The target is FlbT, a flagellar biosynthesis repressor from Rhodobacterales; the sequence used may represent one domain. Its site is mostly helical, with a short loop at one edge, and mixes hydrophobic side chains with several histidines.

Target sequence: MGLRIRLKSGERVILNGCVIRNVGGSRMDIEVENRSDVLRGDEIISKKDACTPVRGIAHAIQHALASRDHREELLPHISSSLNAIEAVLNPVVAPAIEAVRDCINKEDYYGALKSLGPLLAREAQLLRLAAPSGAAPGVAA

Starting binder, an 86-residue miniprotein: MKEKSKDFEYILFELNEPMYKILVTVVEKSKNSKKGISVEEIFKILKEIVKLVFKQKDEELKKELKKRMEEFLKIIIAIIKEKKKQ

A model of the two together, with the target as the first chain:
């Protein structure tokens, strides 16, 4: 049994680095029959959702996963941004930063994205602290 | 942008770097000062970066950078708040 992926109209999946978008008018169901690196719609960070410091790093790594042509340009930006986050959020985030760097050094960009989990969790905590109790976040497009 | 550029995302990544630098600068100043850094000082620094960024002629790029400035500010404020509770 393979992995089933449901794509609404306009939704994307990144499959082994290939970005696939449903350009049809209706939902489609596809099955990936062999083991593959899959980043699904809810795991894909869109440009509009990449506005916070850590999500910006995730978006850059996601782009490096999807585009071999631009990796050399992206890697310095990813490294610089990781260094900034390490400086700002340490010592709590040191293990996660190291895990992300190890994955990038192995060219395992999918693993790097997964290793960002603790940093994303810490960022979400900070954003809740910045918001007044009971108020909506207020960031709109 | 007058011509379609496949590099819009890469221009955005490059312009994000000053924002990360400011984040580090503000937090380090907060650590090195006995009273920390005031909210007014944070806004003054952010306004300098906003001026440089908003000189971009592409309106969508300006919109995206403005959103990022707002979210970076929230993180800066949260870090300062968390330190004061210590």
């Amino acid at each position: 049994m393979g992995l089933r992926i449901r794509l609404k109209s306009g939704e994307r999946v990144i499959l082994n680095g290939c970005v696939i978008r449903n350009v049809g008018g209706s939902r489609m169901d596809i099955e990936v029959e062999n083991r593959s690196d899959v980043l699904r719609g809810d795991e894909i960070i869109s440009k509009k959702d990449a506005c916070t410091p850590v999500r910006g790093i995730a978006h850059a790594i996601q782009h490096a996963l999807a585009s071999r042509d631009h990796r050399e340009e992206l890697l310095p930006h990813i490294s610089s941004s990781l260094n900034a986050i390490e400086a700002v959020l340490n010592p709590v985030v040191a293990p996660a930063i190291e895990a992300v760097r190890d994955c990038i050094n192995k060219e395992d960009y999918y693993g790097a994205l997964k290793s960002l989990g603790p940093l994303l969790a810490r960022e979400a905590q900070l954003l809740r602290l910045a918001a007044p109790s009971g108020a909506a976040p207020g960031v709109a497009a | 942008m007058k011509e379609k550029s496949k590099d819009f995302e890469y221009i955005l990544f490059e312009l994000n770097e000053p924002m990360y630098k400011i984040l580090v600068t503000v937090v380090e100043k907060s650590k090195n000062s006995k009273k920390g850094i005031s909210v007014e000082e944070i806004f003054k620094i952010l306004k300098e970066i906003v001026k440089l960024v908003f000189k971009q002629k592409d309106e969508e790029l300006k919109k995206e950078l403005k959103k990022r400035m707002e979210e970076f500010l929230k993180i800066i404020i949260a870090i300062i708040k968390e330190k004061k509770k210590q």

All structures and binding outcomes here are computer predictions from a model of the interface, not measurements.

The binder's helix 1 runs past target His63, His77 and Val88, while helix 3 spans from target Lys47 and the Ala50–Thr52 loop to Leu126 and Leu129. Both meet target Pro53. Substitutions are always in the binder, and each variant is compared with the parent sequence, the best design so far.

## Variant 1: positions 68 and 72

p.Arg68His + p.Phe72Thr is predicted to be strongly deleterious. In the parent sequence, these helix 3 residues sit by the target's loop: Arg68 hydrogen-bonds to the backbone of target Lys47 and touches Cys51, while Phe72 lies against target Pro53. The variant cannot be placed reliably. Losing arginine's reach or the aromatic cover for the proline could explain that.

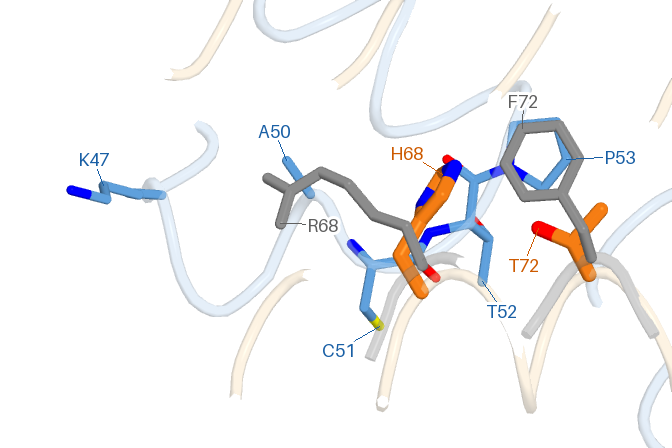
p.Arg68His + p.Phe72Thr near target Lys47, Cys51 and Pro53, with old side chains gray, new ones orange and target residues blue. Dashes in these pictures mark polar contacts in a single prediction; only those that persist from model to model count as bonds in the text.

## Variant 2: positions 9 and 71

p.Glu9Met + p.Glu71Leu is predicted to be neutral. Leu71 keeps the glutamate's contacts with target Cys51 and Thr52, suggesting that they need no charge. The binder shifts, and position 9 in helix 1 trades target His63 for Glu73. Binder Phe8 picks up contacts as Phe13 sheds them, which may even out. The parent sequence stays.

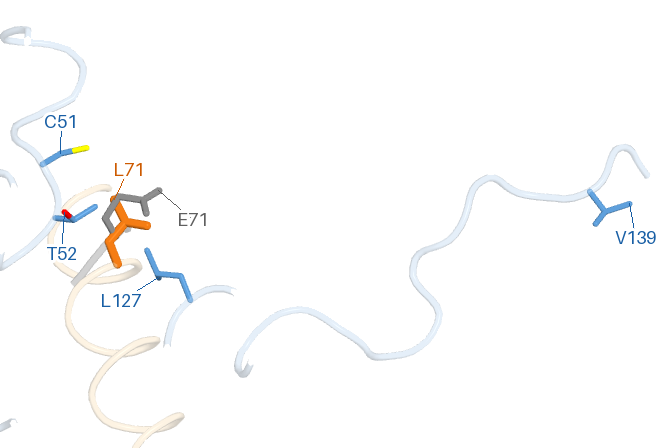
p.Glu71Leu beside target Cys51, Thr52 and Leu127.

## Variant 3: positions 9, 11 and 20

With p.Glu9Met + p.Ile11Thr + p.Tyr20Asn, we expect a weaker binder. Tyr20, in helix 1, hydrogen-bonds to the target's Pro53 backbone and nestles among Pro53, Ile57, Ser81, Ala84 and Ile85. Asn20 manages only a hydrogen bond to Ser81 and contact with Ala84, so an underfilled pocket is the likeliest cause. The binder also moves, with Met9 reaching target His70 and Thr11 grazing target Lys47.

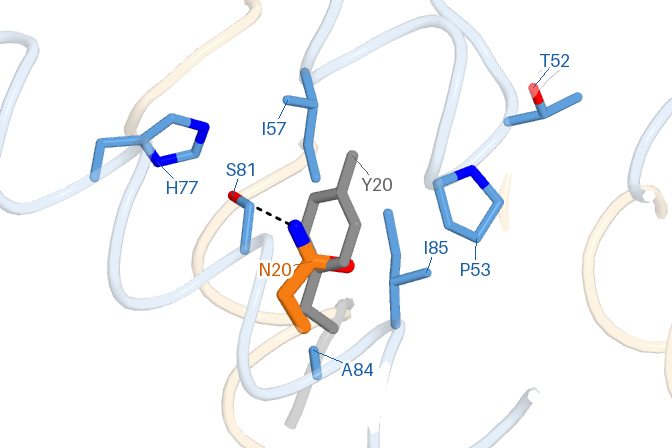
p.Tyr20Asn among target Pro53, Ile57, Ser81, Ala84 and Ile85.

## Variant 4: positions 9 and 78

p.Glu9Gln + p.Ala78Tyr gives a large predicted loss. Ala78, in helix 3, sits against target Leu126, Leu129 and Ala130, where a tyrosine may simply not fit. No dependable binding geometry emerges to check this, and the change at Glu9, beside target His63, could contribute.

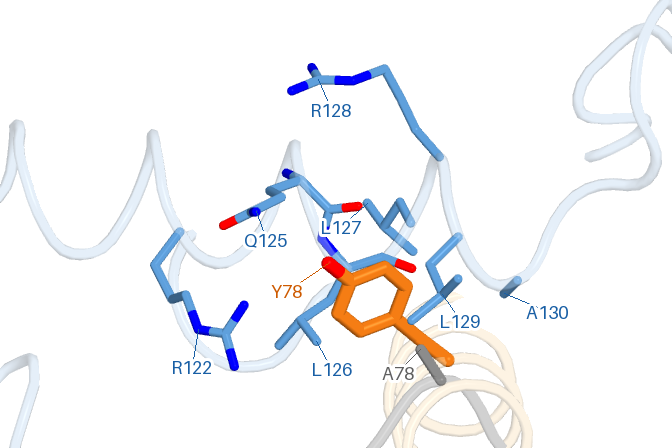
p.Ala78Tyr laid onto the parent's pose, near target Leu126, Leu129 and Ala130.

## Variant 5: positions 20, 67 and 72

p.Tyr20Gly + p.Lys67Asp + p.Phe72Gly is expected to be a much weaker binder. It removes both aromatic rings from target Pro53 and reverses the charge beside target Cys51. The model finds no convincing complex. Glycine leaves cavities and destabilizes helices, so both packing and folding may suffer.

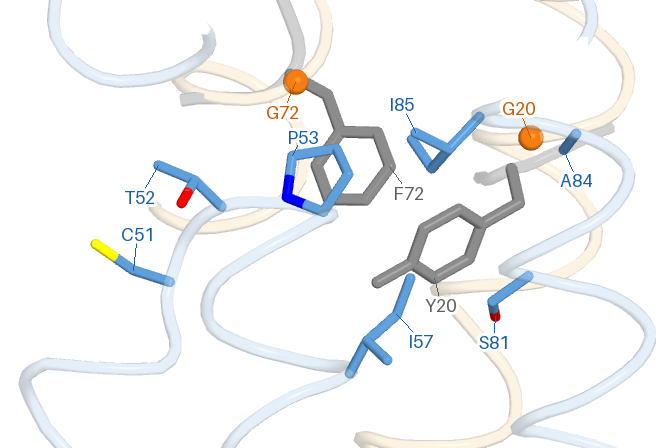
p.Tyr20Gly + p.Phe72Gly around target Pro53, Ile57 and Ile85.

## Variant 6: positions 9, 14 and 78

For p.Glu9Leu + p.Glu14Tyr + p.Ala78Leu, the predicted loss is severe. The two glutamates originally touch target His63 and His77, respectively, and their replacements cannot be located with confidence. Enlarging Ala78 again accompanies a loss, consistent with little room against target Leu126 and Leu129, even for a hydrophobic side chain.

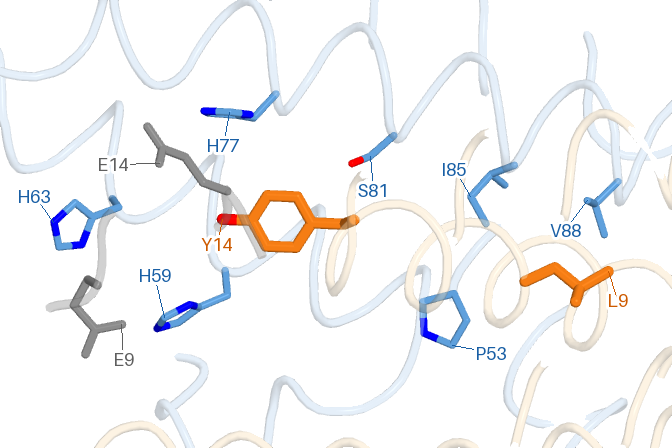
p.Glu14Tyr + p.Glu9Leu laid onto the parent's pose, with target His59, His63 and His77.

## Variant 7: positions 9, 63 and 68

p.Glu9Trp + p.Lys63Phe + p.Arg68Tyr is predicted to be highly deleterious. Trp9 settles against target His59, Ala60 and Leu74, the patch that held binder Phe13, which moves toward target His77 and Ser81. The bulky indole may be pushing helix 1 out of register. Tyr68 touches target Cys51 and Thr52 but lacks the arginine's backbone hydrogen bond. Binder position 63 makes no lasting contact in either form.

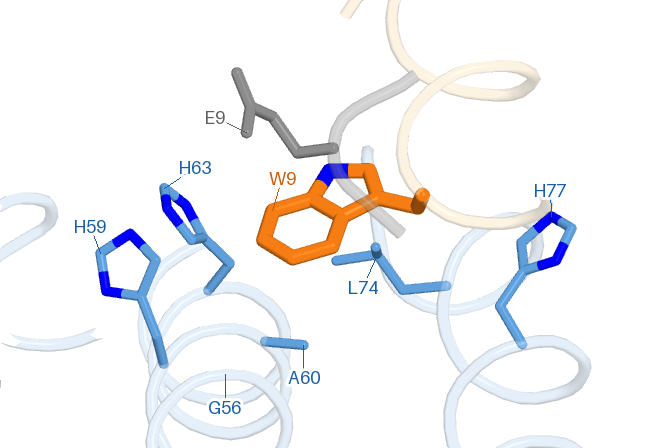
p.Glu9Trp near target His59, Ala60 and Leu74, with the old binder laid onto the new pose.

## Variant 8: positions 9, 67 and 74

From p.Glu9Gln + p.Lys67Glu + p.Lys74Met, the model expects far weaker binding. Binder Lys67 and Lys74 rest on target Cys51 and Leu127, respectively, and the variant has no trustworthy placement. Neither lysine forms a salt bridge to the target, so the known contacts do not explain a drop this large.

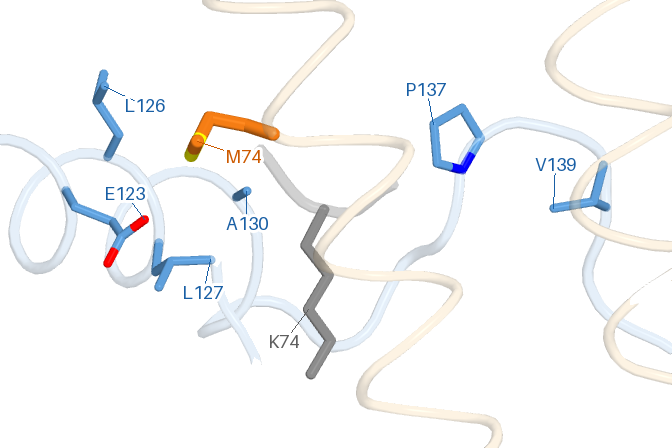
p.Lys74Met near target Glu123, Leu126 and Leu127.

## Variant 9: positions 9, 17 and 74

p.Glu9Lys + p.Glu17Gln + p.Lys74Gln brings a steep predicted loss. Glu17, in helix 1, hydrogen-bonds to target His77, and a neutral amide may be a poorer partner than a carboxylate. The charge reversal beside target His63 and the change against Leu127 are also candidates, and the complex is too uncertain to separate them.

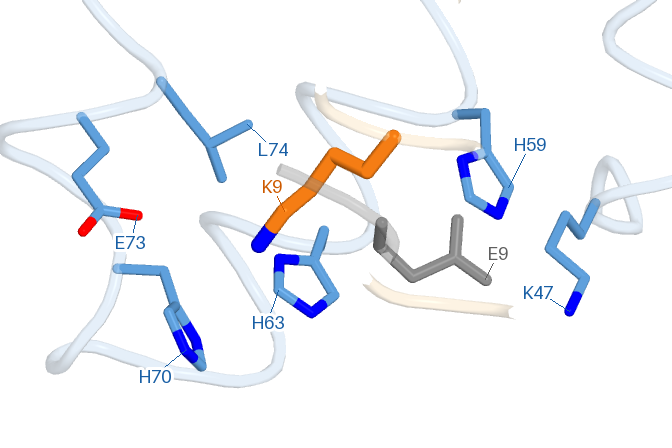
p.Glu9Lys near target His59, His63 and His70.

## Variant 10: positions 13 and 31

p.Phe13Ile + p.Lys31Arg is predicted to be beneficial. Ile13 retains the phenylalanine's contacts with target His59, Ala60, His63 and Leu74, so the ring appears dispensable. Further along helix 1, Lys31 only brushes target Ala87, whereas Arg31 hydrogen-bonds to the backbone of Ala87 and Val88 and lies against Val88. A guanidinium is well suited to bridging neighboring carbonyls.

Binder Asp7 and Glu9 also gain hydrogen bonds to target His63 and His59, respectively. Neither substitution is tested alone, and both enter the parent sequence.

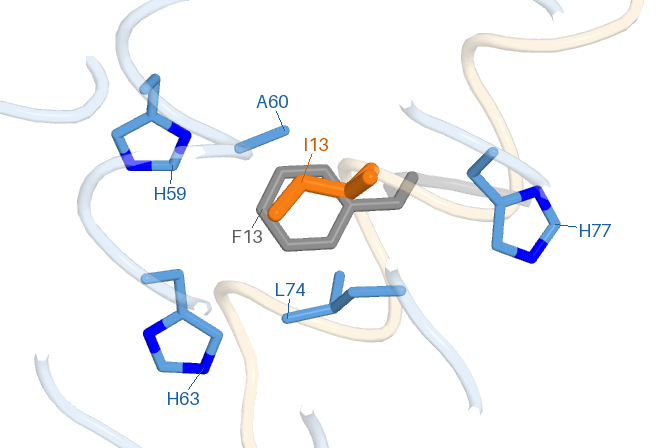
p.Phe13Ile among target His59, Ala60, His63 and Leu74.

## Variant 11: positions 10, 16 and 64

p.Tyr10Arg + p.Asn16Thr + p.Glu64Phe is expected to be a stronger binder. Arg10 gives up the tyrosine's packing on target His70 and Leu74 and only skims Glu73. Thr16, unlike the asparagine, touches target His77, as do binder Ile13, Glu17 and Tyr20. In helix 3, Phe64 keeps the contact with target Lys47 and adds Cys51, plausibly because a ring covers more nonpolar surface.

These additions seem to outweigh losing the recent Asp7 and Glu9 hydrogen bonds, though credit cannot be divided. All three substitutions are carried forward.

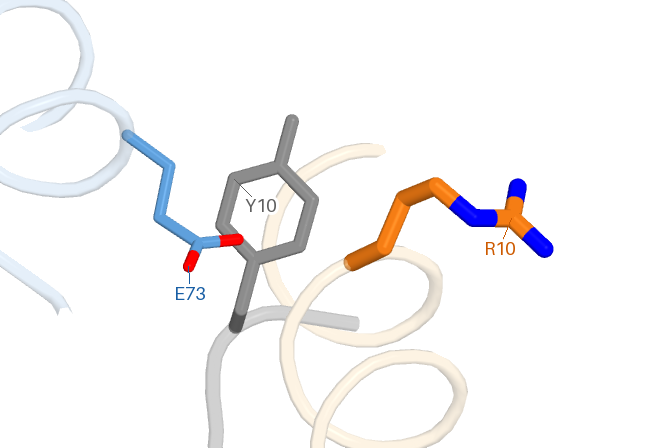
p.Tyr10Arg beside target Glu73, with the old binder laid onto the new pose.

## Variant 12: positions 52 and 68

With p.Leu52Ile + p.Arg68His comes a large predicted loss. Binder position 52, in helix 2, stays clear of the target. Arg68 now hydrogen-bonds to the target's Ala50 backbone, while His68 bonds to that of Cys51. Binder Tyr20 loses target Ile57 and His77, and Leu23 loses Pro53. The shorter histidine, or altered packing within the binder, may unseat helix 1.

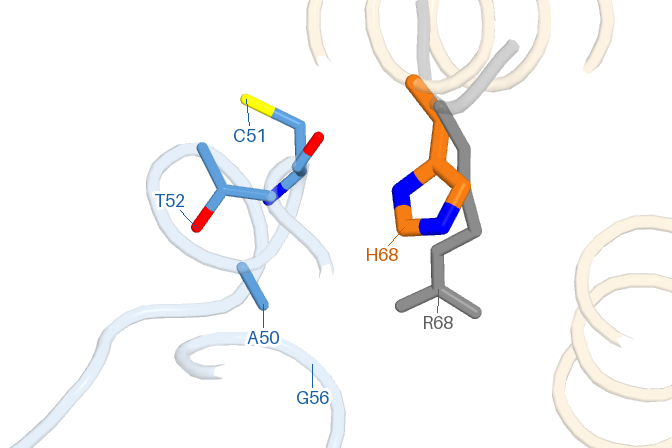
p.Arg68His beside target Ala50, Cys51 and Thr52.

## Variant 13: positions 68 and 71

p.Arg68His + p.Glu71Asn is predicted to be deleterious. His68 preserves the bond to target Ala50, and Asn71 adds one to the Cys51 backbone while still touching Thr52, so local contacts offer little explanation. Binder Thr16 and Val24 do lose target His77 and Val88, respectively, hinting that shorter side chains at the loop come at helix 1's expense.

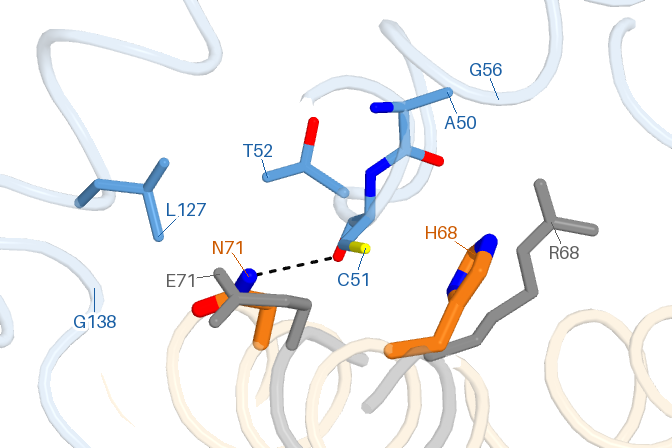
p.Glu71Asn + p.Arg68His near target Ala50, Cys51 and Thr52.

## Variant 14: positions 28 and 72

For p.Glu28Gln + p.Phe72Lys, binding is predicted to be much weaker. No credible arrangement with the target is found. Glu28, in helix 1, hardly reaches target Ala87, so suspicion falls on exchanging the ring against target Pro53 for a charged chain. That fits the threonine and glycine variants at position 72.

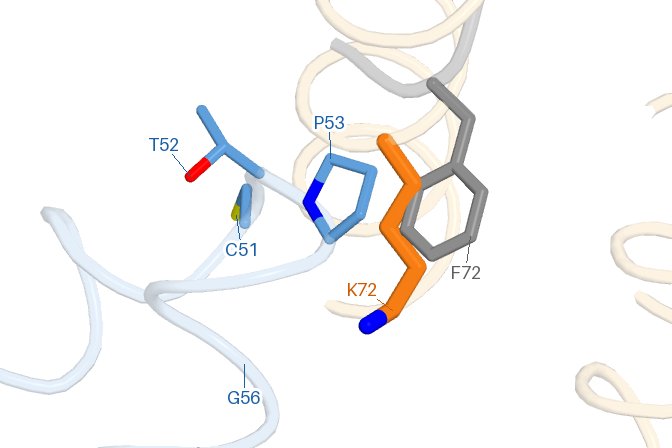
p.Phe72Lys laid onto the parent's pose, near target Thr52 and Pro53.

## Variant 15: positions 9, 68 and 71

p.Glu9Met + p.Arg68His + p.Glu71Asn also yields a predicted loss. It is variant 13 plus Met9, which touches target His63 as the glutamate does and brings no evident rescue. His68 and Asn71 again bond to the target's loop backbone, while binder Thr16, Leu23 and Val24 lose contacts, supporting the idea that helix 1 loosens.

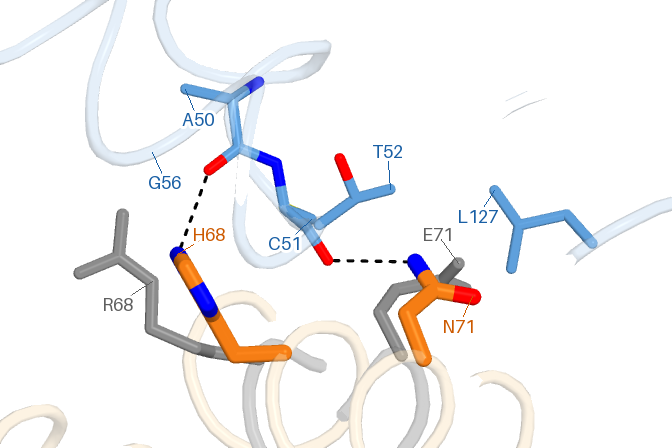
p.Glu71Asn + p.Arg68His with target Ala50, Cys51 and Thr52.

## Variant 16: positions 17, 23 and 27

p.Glu17His + p.Leu23Phe + p.Val27Phe is expected to bind far more weakly. His17 forfeits the glutamate's hydrogen bonds to target His77 and Ser80. Both phenylalanines keep contact with target Val88, and Phe23 adds Ile85, but binder Val24 loses Ala87 and Val88. The rings may prop helix 1 away from the surface, compounding the lost polar contacts.

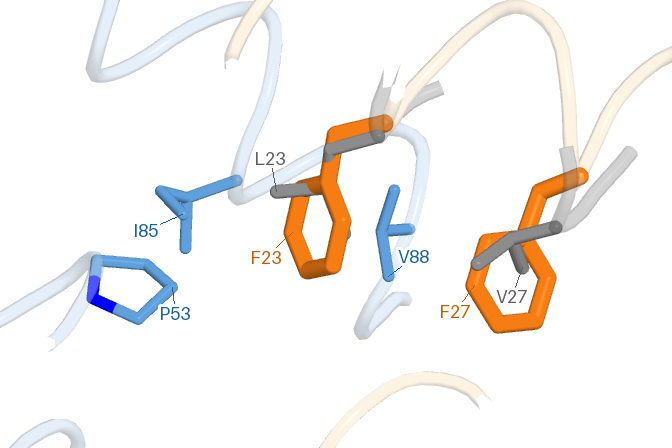
p.Leu23Phe + p.Val27Phe against target Pro53, Ile85 and Val88.

## What the predictions favor

The best design is variant 11, carrying p.Tyr10Arg + p.Phe13Ile + p.Asn16Thr + p.Lys31Arg + p.Glu64Phe. Its interface is modelled with confidence, and it is predicted to bind much more strongly than the starting design.

Final sequence: MKEKSKDFERILIELTEPMYKILVTVVEKSRNSKKGISVEEIFKILKEIVKLVFKQKDEELKKFLKKRMEEFLKIIIAIIKEKKKQ

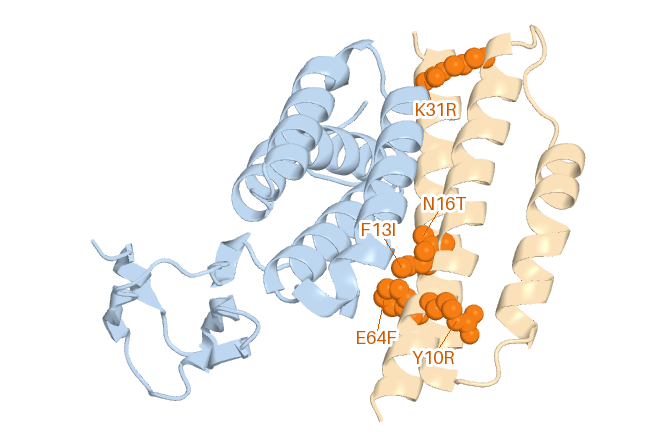
The final complex, with the target pale blue, the binder pale orange and side chains that differ from the start as orange spheres.

Every variant combines substitutions, so these preferences are inferences. The predictions favor aromatic Tyr20 and Phe72 around target Pro53, with aliphatic residues at binder positions 23, 24, 27, 75 and 79 covering the surface from Pro53 and Val88 to Leu126. Target His77 is served by compact Ile13 and Thr16 and by the carboxylate of Glu17.

At the edges, they favor long hydrogen-bond donors, Arg31 and Arg68, reaching the target's backbone, and Phe64 against target Lys47 and Cys51. Binder Glu60 and Glu82 form salt bridges with target Lys47 and Arg122, respectively, although neither is varied.

The predictions argue against removing the ring at binder position 20 or 72, enlarging Ala78, adding aromatic bulk at 23 and 27 together, or replacing Glu17 or Arg68. Changes to binder Lys67 and Lys74 also accompany predicted losses, for unclear reasons, and no variant that replaces Glu9 is expected to bind better than its parent.